Student: The target is an ankyrin repeat protein from Megamimivirinae: MDNNFDIIFQLVQNKFLDIDIDKDEIKLIFNEFSCEDNIELLVDKISYKWINDKFYDLYSSSKDVTIYLKYIDVNYDEGINILLACQNNDIEMLEKLLNLKPSIDLSDILASSLHKGNLDQVKMLMSYGADPSKIGPYTTAFFNHKHITLFLLEHERAQDFFGEKYACYKNEFNL

The starting nanobody, numbered sequentially, is: DVQLVESGGGLVQPGGSLRLSCAASESISGINVLAWYRQGPGEQRELVAVIRKGGQAIYADSVKGRFTISRDNAKNMVYLLMSNLRPEDTAVYYCNRFRGRPWGQGTQVTVSS

Folding the sequences together gives this model.
């Protein structure tokens, strides 16, 4: 048991040479997968969980972890790292994560950026497929920020976004 | 099929505090991300806070510094401690897995002088 763990830890550490991995963190994950007998598969499972759990924290500590994006499942924990990038207003990391082509519905994350009035995030999310028409019935022309409302009304898909209310909002903003 | 039941809402004056509770019908120790949401009158549902299994918390800008989310895996509880409450915090508050469904009944918080 202890000999197998030391080998597994070293193999996980070898995947992330620029990061000093906390051995106790790996031990906790190792114990979660105690039924797996294939060492190579076990190392892959532990590595996947560890880097996806730690990715944003490592980046926030000024560590350049962009070379480890190849190990990131952008859908991990229902897209939590995309939410983290939006909450920290990290447009560069948001773009890098969106380039991994998430399969989750971006509408909830778009709604969060609409609530903040953060036009840069709204534009970024929409350019990667987030669709305002999929956010439910809308009040105050997408959450009461005039610069957002204007952007959406002037968008080529504005009629899709506002539906039957398009003419009403367009008149309200003198467009 | 985990059921999450919110409680602790009520009427409070501006500047006051409340602690919301969320009781799970089953163990939450295996749920990586839990969240509080809110929906104000005539508004869309808004993510308020999330908490990861290891205790890392992330907050919406509108509540940062005033609200604290926590989880007690041993008691199968999630909490939202709200302080320095404002009228704009008036909403029905919901607890769920991050991006989970279905939604519960929620608990009403009303901030009024």
């Amino acid at each position: 048991m202890d000999n197998n763990f030391d080998i597994i830890f070293q193999l996980v550490q070898n995947k992330f040479l620029d990061i000093d991995i906390d051995k106790d963190e790996i031990k906790l994950i190792f114990n979660e997968f105690s039924c797996e007998d294939n060492i190579e598969l076990l190392v892959d499972k532990i590595s996947y969980k560890w880097i996806n759990d730690k990715f944003y924290d490592l980046y926030s500590s000024s560590k350049d972890v962009t070379i480890y994006l190849k190990y990131i499942d952008v859908n991990y924990d229902e897209g939590i790292n995309i939410l983290l990038a939006c909450q920290n207003n990290d447009i560069e990391m948001l773009e890098k994560l969106l380039n991994l082509k998430p399969s989750i519905d971006l509408s909830d994350i778009l709604a969060s950026s609409l609530h903040k009035g953060n036009l840069d995030q709204v534009k970024m999310l929409m350019s990667y497929g987030a669709d305002p028409s999929k956010i439910g019935p809308y009040t105050t022309a997408f959450f009461n920020h005039k610069h957002i409302t204007l952007f959406l009304l002037e968008h080529e898909r504005a009629q899709d976004f506002f539906g039957e209310k398009y003419a009403c909002y367009k008149n309200e903003f003198n467009l | 099929d985990v059921q999450l039941v919110e409680s602790g809402g009520g009427l409070v004056q501006p500047g006051g505090s409340l602690r919301l509770s969320c009781a799970a019908s089953e163990s939450i120790s295996g749920i990586n991300v839990l969240a509080w949401y809110r929906q104000g009158p005539g508004e869309q549902r808004e993510l308020v806070a999330v908490i990861r299994k290891g205790g890392q918390a992330i907050y919406a800008d509108s509540v940062k510094g005033r609200f604290t989310i926590s989880r007690d895996n041993a008691k199968n509880m999630v909490y939202l401690l709200m302080s320095n409450l404002r009228p704009e915090d008036t909403a029905v508050y919901y607890c769920n897995r991050f991006r989970g469904r279905p939604w519960g009944q929620g608990t009403q918080v009303t901030v009024s002088s």

Tutor: All structures and outcomes here are model predictions, untested by experiment.

Student: After R52L+F98L, does the binder bind more or less avidly than the starting design, our reference?

Tutor: Far less avidly, the model predicts, with no reliable pose. In CDR2, Arg52 had a salt bridge to target Asp77 and a hydrogen bond to Asp53's backbone. In CDR3, Phe98 lay against target Glu78, Ile80 and Leu83. Either loss could matter.

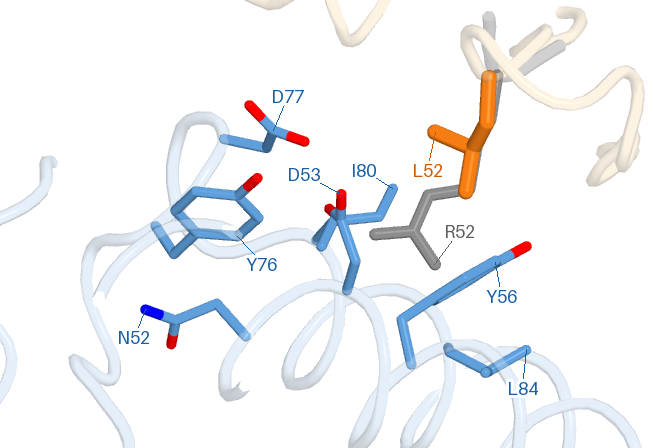
R52L near target Asp53 and Asp77, with the old side chain gray, the new orange and target residues blue. These views use one predicted model apiece and draw its polar contacts as dashes; only those that persist from model to model count as bonds in the text.

Student: Does the N32R candidate retain less affinity than the reference?

Tutor: No, it is predicted to hold more, and becomes the reference. Asn32 in CDR1 hydrogen-bonded to target Asp77. Arginine forms salt bridges with Asp53 and Asp77 and hydrogen-bonds to Tyr76, apparently outweighing the nearby positive charge of target Lys49 and lost bonds from binder Arg52 and Lys53.

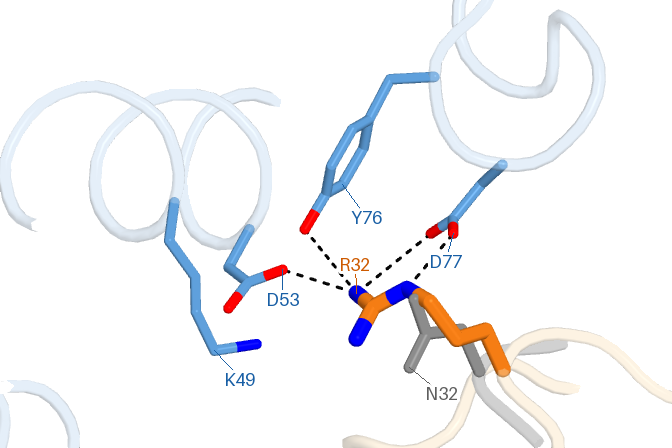
N32R beside target Lys49, Asp53, Tyr76 and Asp77.

Student: True or false: R52P+I58L strengthens binding.

Tutor: False; predicted binding gets far weaker. Proline touches target Tyr56 but cannot keep the Asp77 salt bridge. Binder Leu58 keeps target Ile80 and Leu84 and adds Tyr56, but drops Leu83 and Gln87. The two effects cannot be separated here.

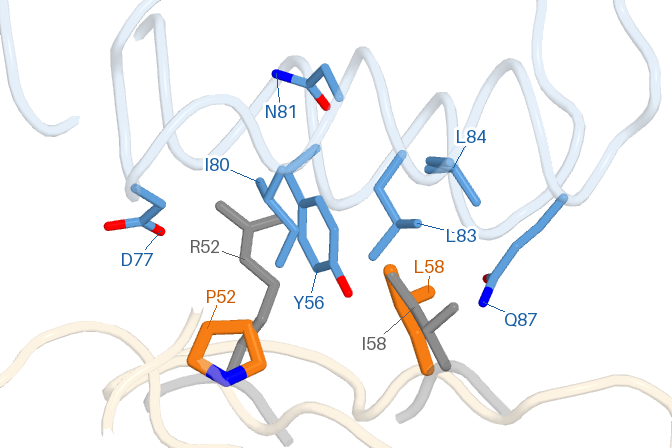
R52P+I58L among target Tyr56, Asp77, Ile80 and Leu84.

Student: Is binding more or less avid after R32F+R99Y?

Tutor: Much less in the model, which finds no convincing pose. The aromatic rings replace arginines that paired with target acids: Arg32 with Asp53 and Asp77, and CDR3's Arg99 with Asp108. Lost charge or awkward bulk could be responsible.

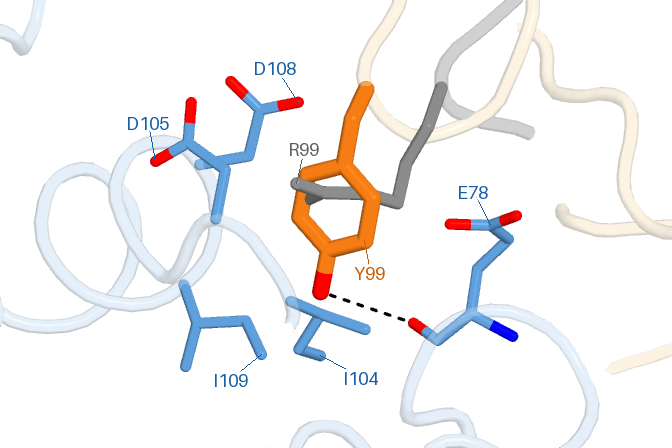
R99Y near target Glu78, Asp105 and Asp108.

Student: Does V50T+R52E retain less affinity?

Tutor: Yes, far less is predicted, and the pose is uncertain. Binder Val50 only grazed target Ile80 and Leu83. Glutamate puts negative charge where Arg52 paired with target Asp77, so repulsion is plausible, though threonine may contribute.

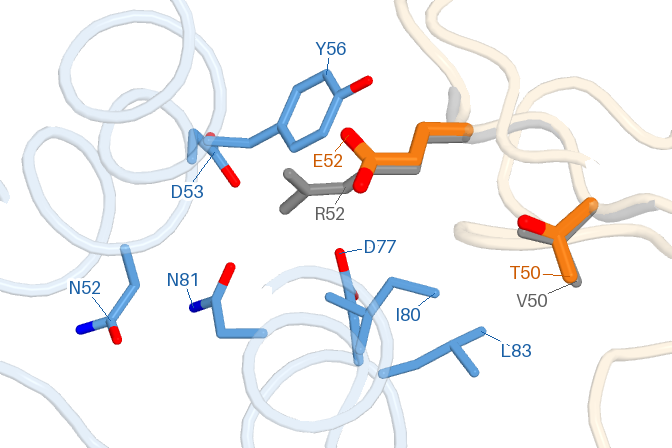
V50T+R52E overlaid on the reference pose, near target Asp53, Asp77 and Ile80.

Student: True or false: R52K+R99N strengthens binding.

Tutor: True, predicted binding improves, and this becomes the reference. Lysine keeps the salt bridge to target Asp77, touching Tyr56 instead of Ile80. Asparagine gives up the Asp108 salt bridge but keeps a hydrogen bond to target Asp105's backbone, while binder framework residue Tyr37 now hydrogen-bonds to Asp108. Neither mutation can take the credit from this comparison.

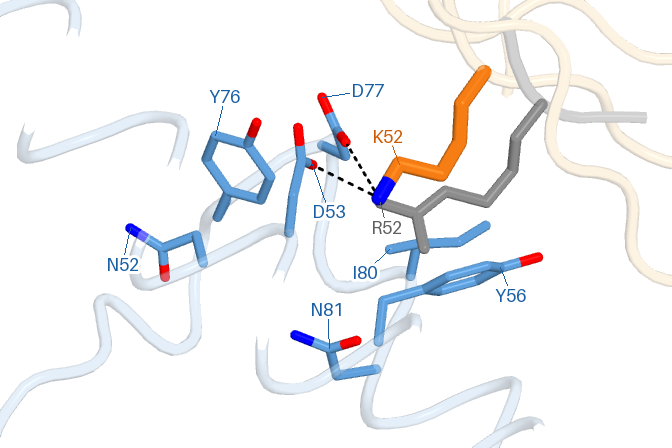
R52K beside target Tyr56, Asp77 and Ile80.

Student: After R32Q+I58V, is binding more or less avid?

Tutor: Less avid, by the prediction. Neutral glutamine loses the salt bridge to target Asp77 and only brushes it. Binder Ile58 spanned target Tyr56, Ile80, Leu83, Leu84 and Gln87, whereas the shorter valine keeps just Leu84. Both changes thin the interface.

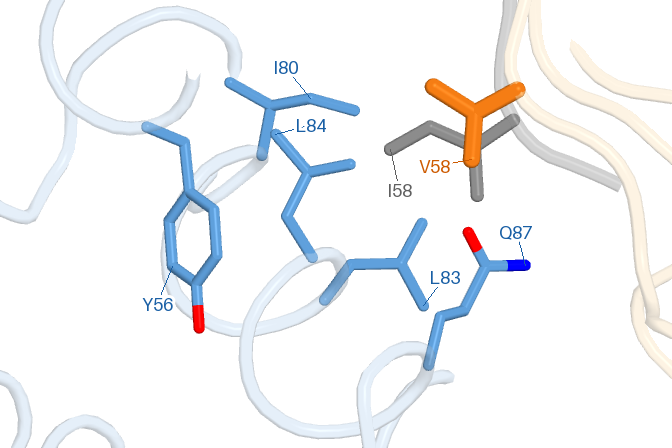
I58V facing target Ile80, Leu83, Leu84 and Gln87.

Student: Does R32N+N99Q retain less affinity?

Tutor: No, its predicted affinity is about the same, so the reference stays. Binder Asn32 trades the salt bridge with target Asp77 for a hydrogen bond. The longer Gln99 keeps the bond to target Asp105's backbone and adds hydrogen bonds with Glu78 and Asp108. These changes may offset each other.

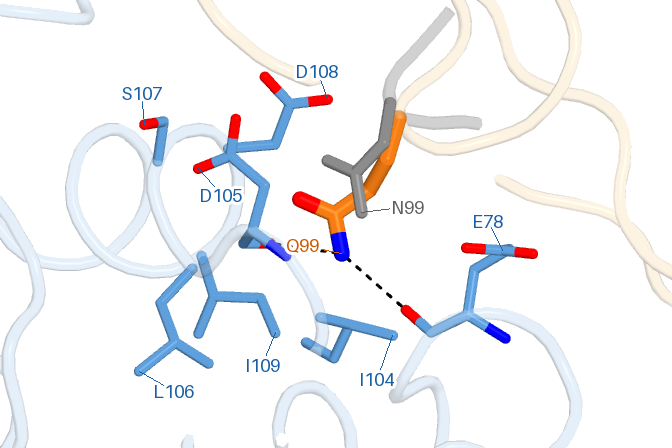
N99Q near target Glu78, Asp105 and Asp108.

Student: True or false: R32N+K52R strengthens binding.

Tutor: True in the model, and we carry both forward. Binder Asn32 merely rests against target Asp77, but Arg52 pairs with both Asp53 and Asp77 and lies along Tyr56 and Ile80. Lysine had only Asp77 and Tyr56. Binder Phe98 also gains target Ile109.

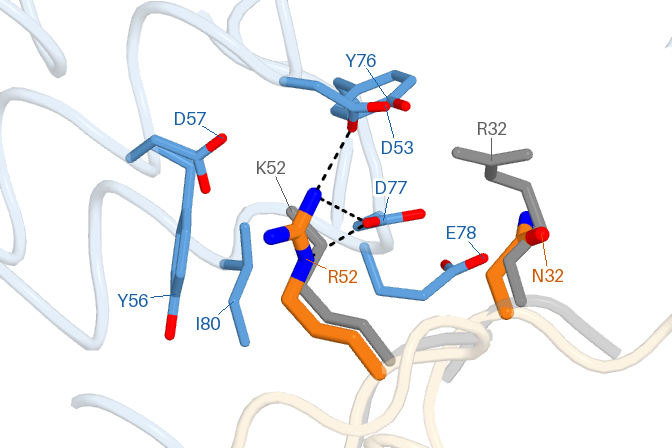
R32N+K52R near target Asp53, Tyr56, Asp77 and Ile80.

Student: After R52K alone, is binding more or less avid?

Tutor: Less avid, the model suggests. Lysine keeps target Asp77, Tyr56 and Ile80 but loses Asp53. Arginine's broad guanidinium group seems better at engaging both acids than lysine's single amino group.

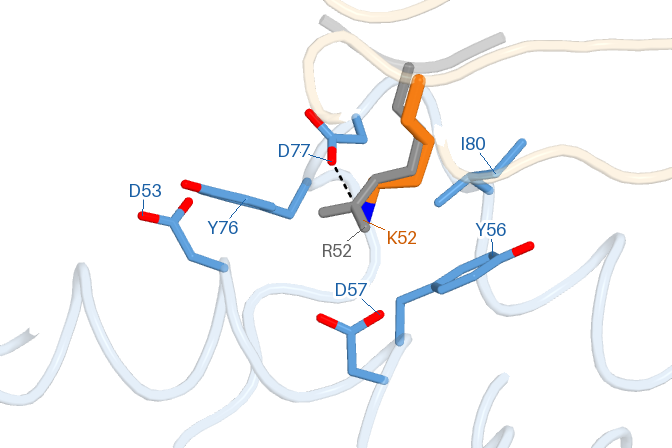
R52K beside target Asp53 and Asp77.

Student: Does R101H retain less affinity?

Tutor: Yes, less is predicted. Arg101 in CDR3 forms a salt bridge with target Asp108. Histidine, shorter and mostly uncharged, makes no lasting target contact, which probably explains the drop.

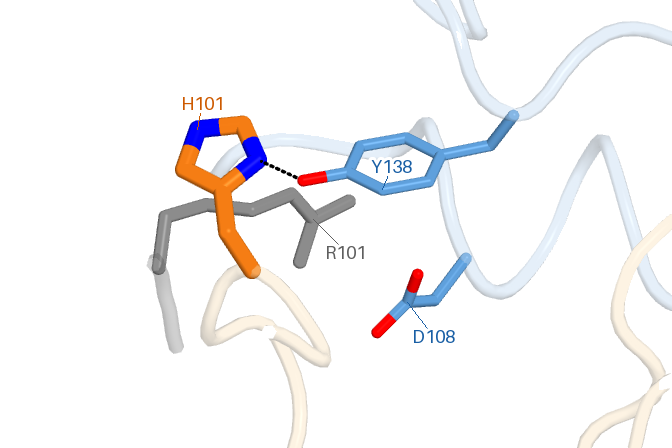
R101H near target Asp108 and Tyr138.

Student: True or false: A57G+R101Y strengthens binding.

Tutor: False; modelled binding gets much weaker. Binder Ala57 only skimmed target Tyr56, and neither new residue holds a steady contact. Arg101's salt bridge to target Asp108 goes, as does Phe98's contact with Ile109. Glycine might also loosen CDR2.

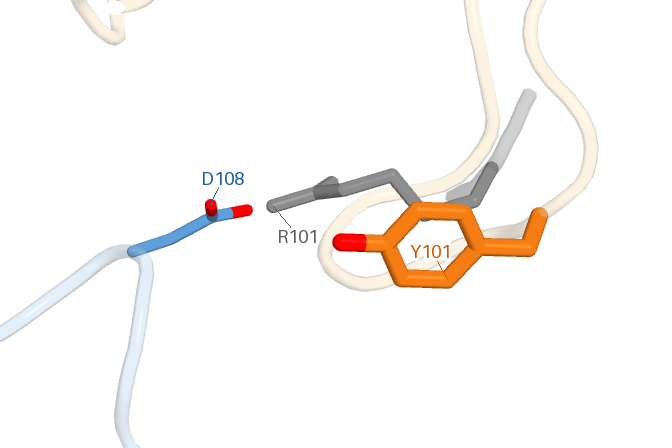
R101Y near target Asp108.

Student: After F98L, does the binder bind more or less avidly?

Tutor: Less avidly, as computed. The binder's phenylalanine covers target Glu78, Leu83 and Ile109, while leucine keeps only Glu78. It is hydrophobic too, but seems too small to span that surface.

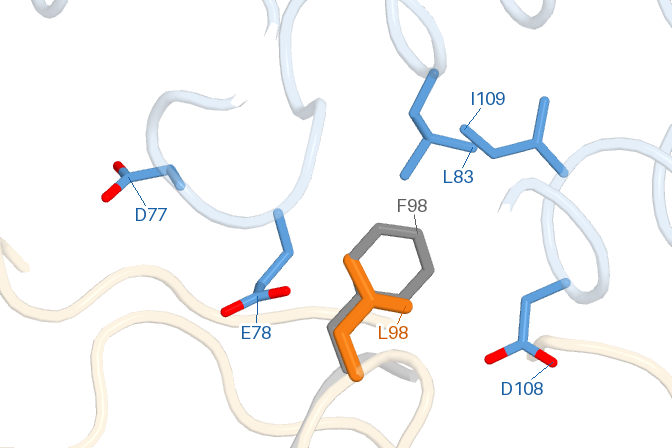
F98L among target Glu78, Leu83 and Ile109.

Student: Does R52L on its own retain less affinity?

Tutor: Yes, far less is expected. Leucine still sits against target Tyr56 and Ile80, but both salt bridges, to Asp53 and Asp77, disappear. New hydrogen bonds elsewhere do not compensate, suggesting that this position needs charge as well as packing.

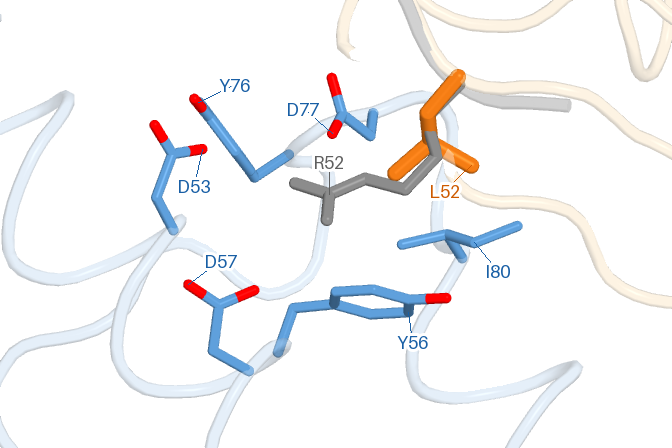
R52L near target Asp53, Tyr56, Asp77 and Ile80.

Student: True or false: R52E+F98G strengthens binding.

Tutor: False; predicted binding is far weaker, with no dependable pose. Glutamate would face target Asp53 and Asp77 with like charge, and glycine removes the ring that covered target Leu83 and Ile109. Both probably hurt.

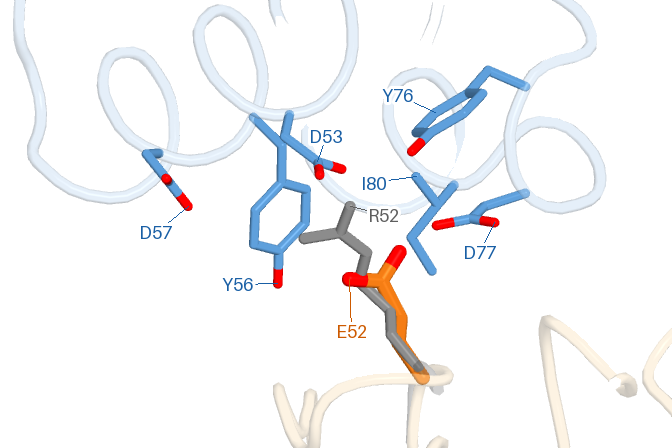
R52E overlaid on the reference pose, near target Asp53 and Asp77.

Student: Is binding more or less avid after I58V alone?

Tutor: Less avid in the prediction. Valine keeps target Leu84 and Gln87 but no longer reaches Ile80 or Leu83. Even one carbon fewer seems to leave this hydrophobic helical surface poorly covered.

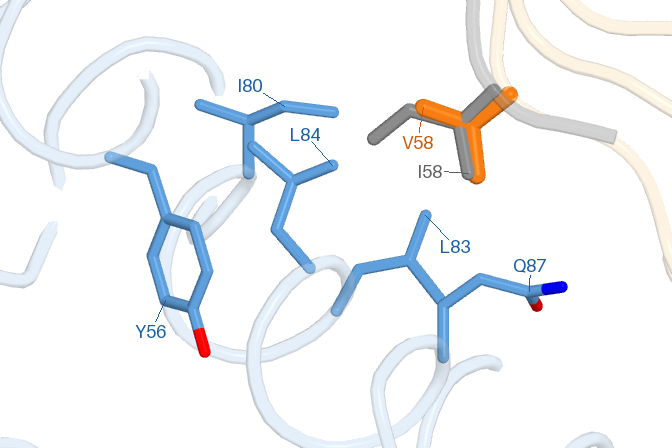
I58V against target Ile80, Leu83, Leu84 and Gln87.

Student: Does R52Y+N99Y retain less affinity?

Tutor: Yes, much less by the model, which cannot place the binder with confidence. Tyrosine cannot replace Arg52's salt bridges to target Asp53 and Asp77. Binder Asn99 had a backbone hydrogen bond with target Asp108, and a ring there might crowd the site, but its share is unknown.

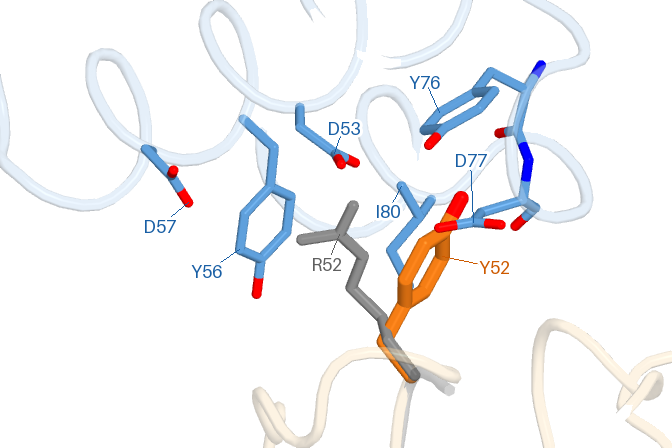
R52Y overlaid on the reference pose, near target Asp53, Tyr56 and Asp77.

Student: True or false: R52M+A57L strengthens binding.

Tutor: False; computed binding falls sharply. Methionine preserves the packing against target Tyr56 and Ile80 without either salt bridge, much as leucine did. Binder Leu57 loses alanine's light touch on Tyr56 and finds no steady partner. The missing charge is the likelier cause.

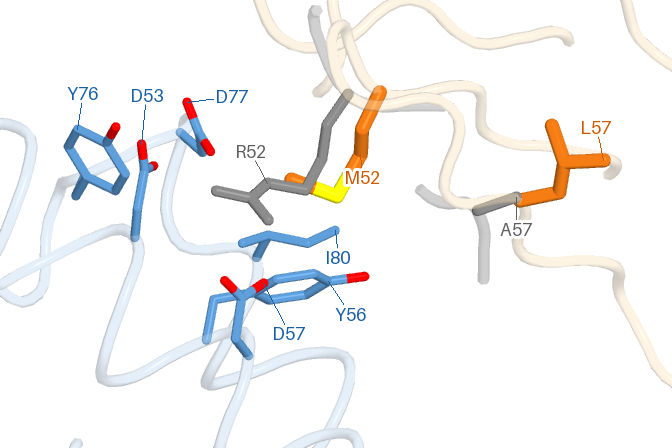
R52M+A57L near target Asp53, Tyr56 and Asp77.

Student: Which design is best overall?

Tutor: The reference reached through R32N+K52R: DVQLVESGGGLVQPGGSLRLSCAASESISGINVLAWYRQGPGEQRELVAVIRKGGQAIYADSVKGRFTISRDNAKNMVYLLMSNLRPEDTAVYYCNRFNGRPWGQGTQVTVSS

It is predicted to bind far better than the start, with a confident interface. Positions 32 and 52 have returned to their original residues, so R99N alone accounts for the gain. Binder Tyr37, Arg101 and the backbone of Asn99 now all engage target Asp108. Perhaps the smaller side chain lets them settle there, though the contacts do not prove it.

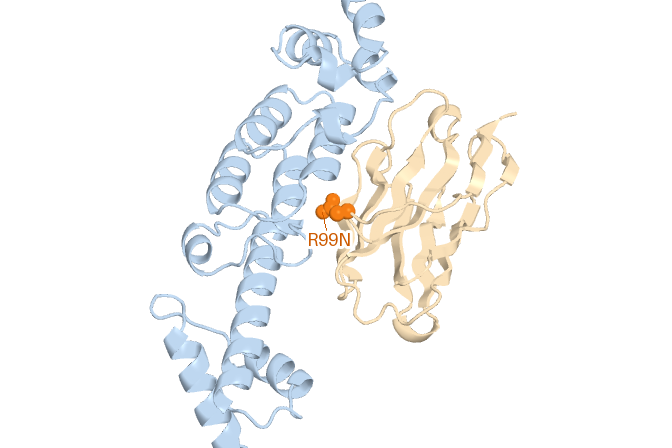
The final complex, target pale blue and binder pale orange, with Asn99, which differs from the start, as orange spheres.

Student: So what does this target want from a binder?

Tutor: The predictions favor positive charges that reach its acids, alongside well-filled hydrophobic contacts. Binder position 52 does best with arginine, which bridges target Asp53 and Asp77, and Arg101 pairs with target Asp108. Ile58 covers target Ile80, Leu83, Leu84 and Gln87, while Phe98 covers Glu78, Leu83 and Ile109.

At binder position 99, the predictions favor small, neutral asparagine over arginine, so extra charge does not always help. Position 32 seems more flexible: arginine helped in the starting design, but asparagine serves in the best one. The changes to avoid are neutral or acidic residues at 52, losing the arginine at 101, and smaller side chains at 58 or 98.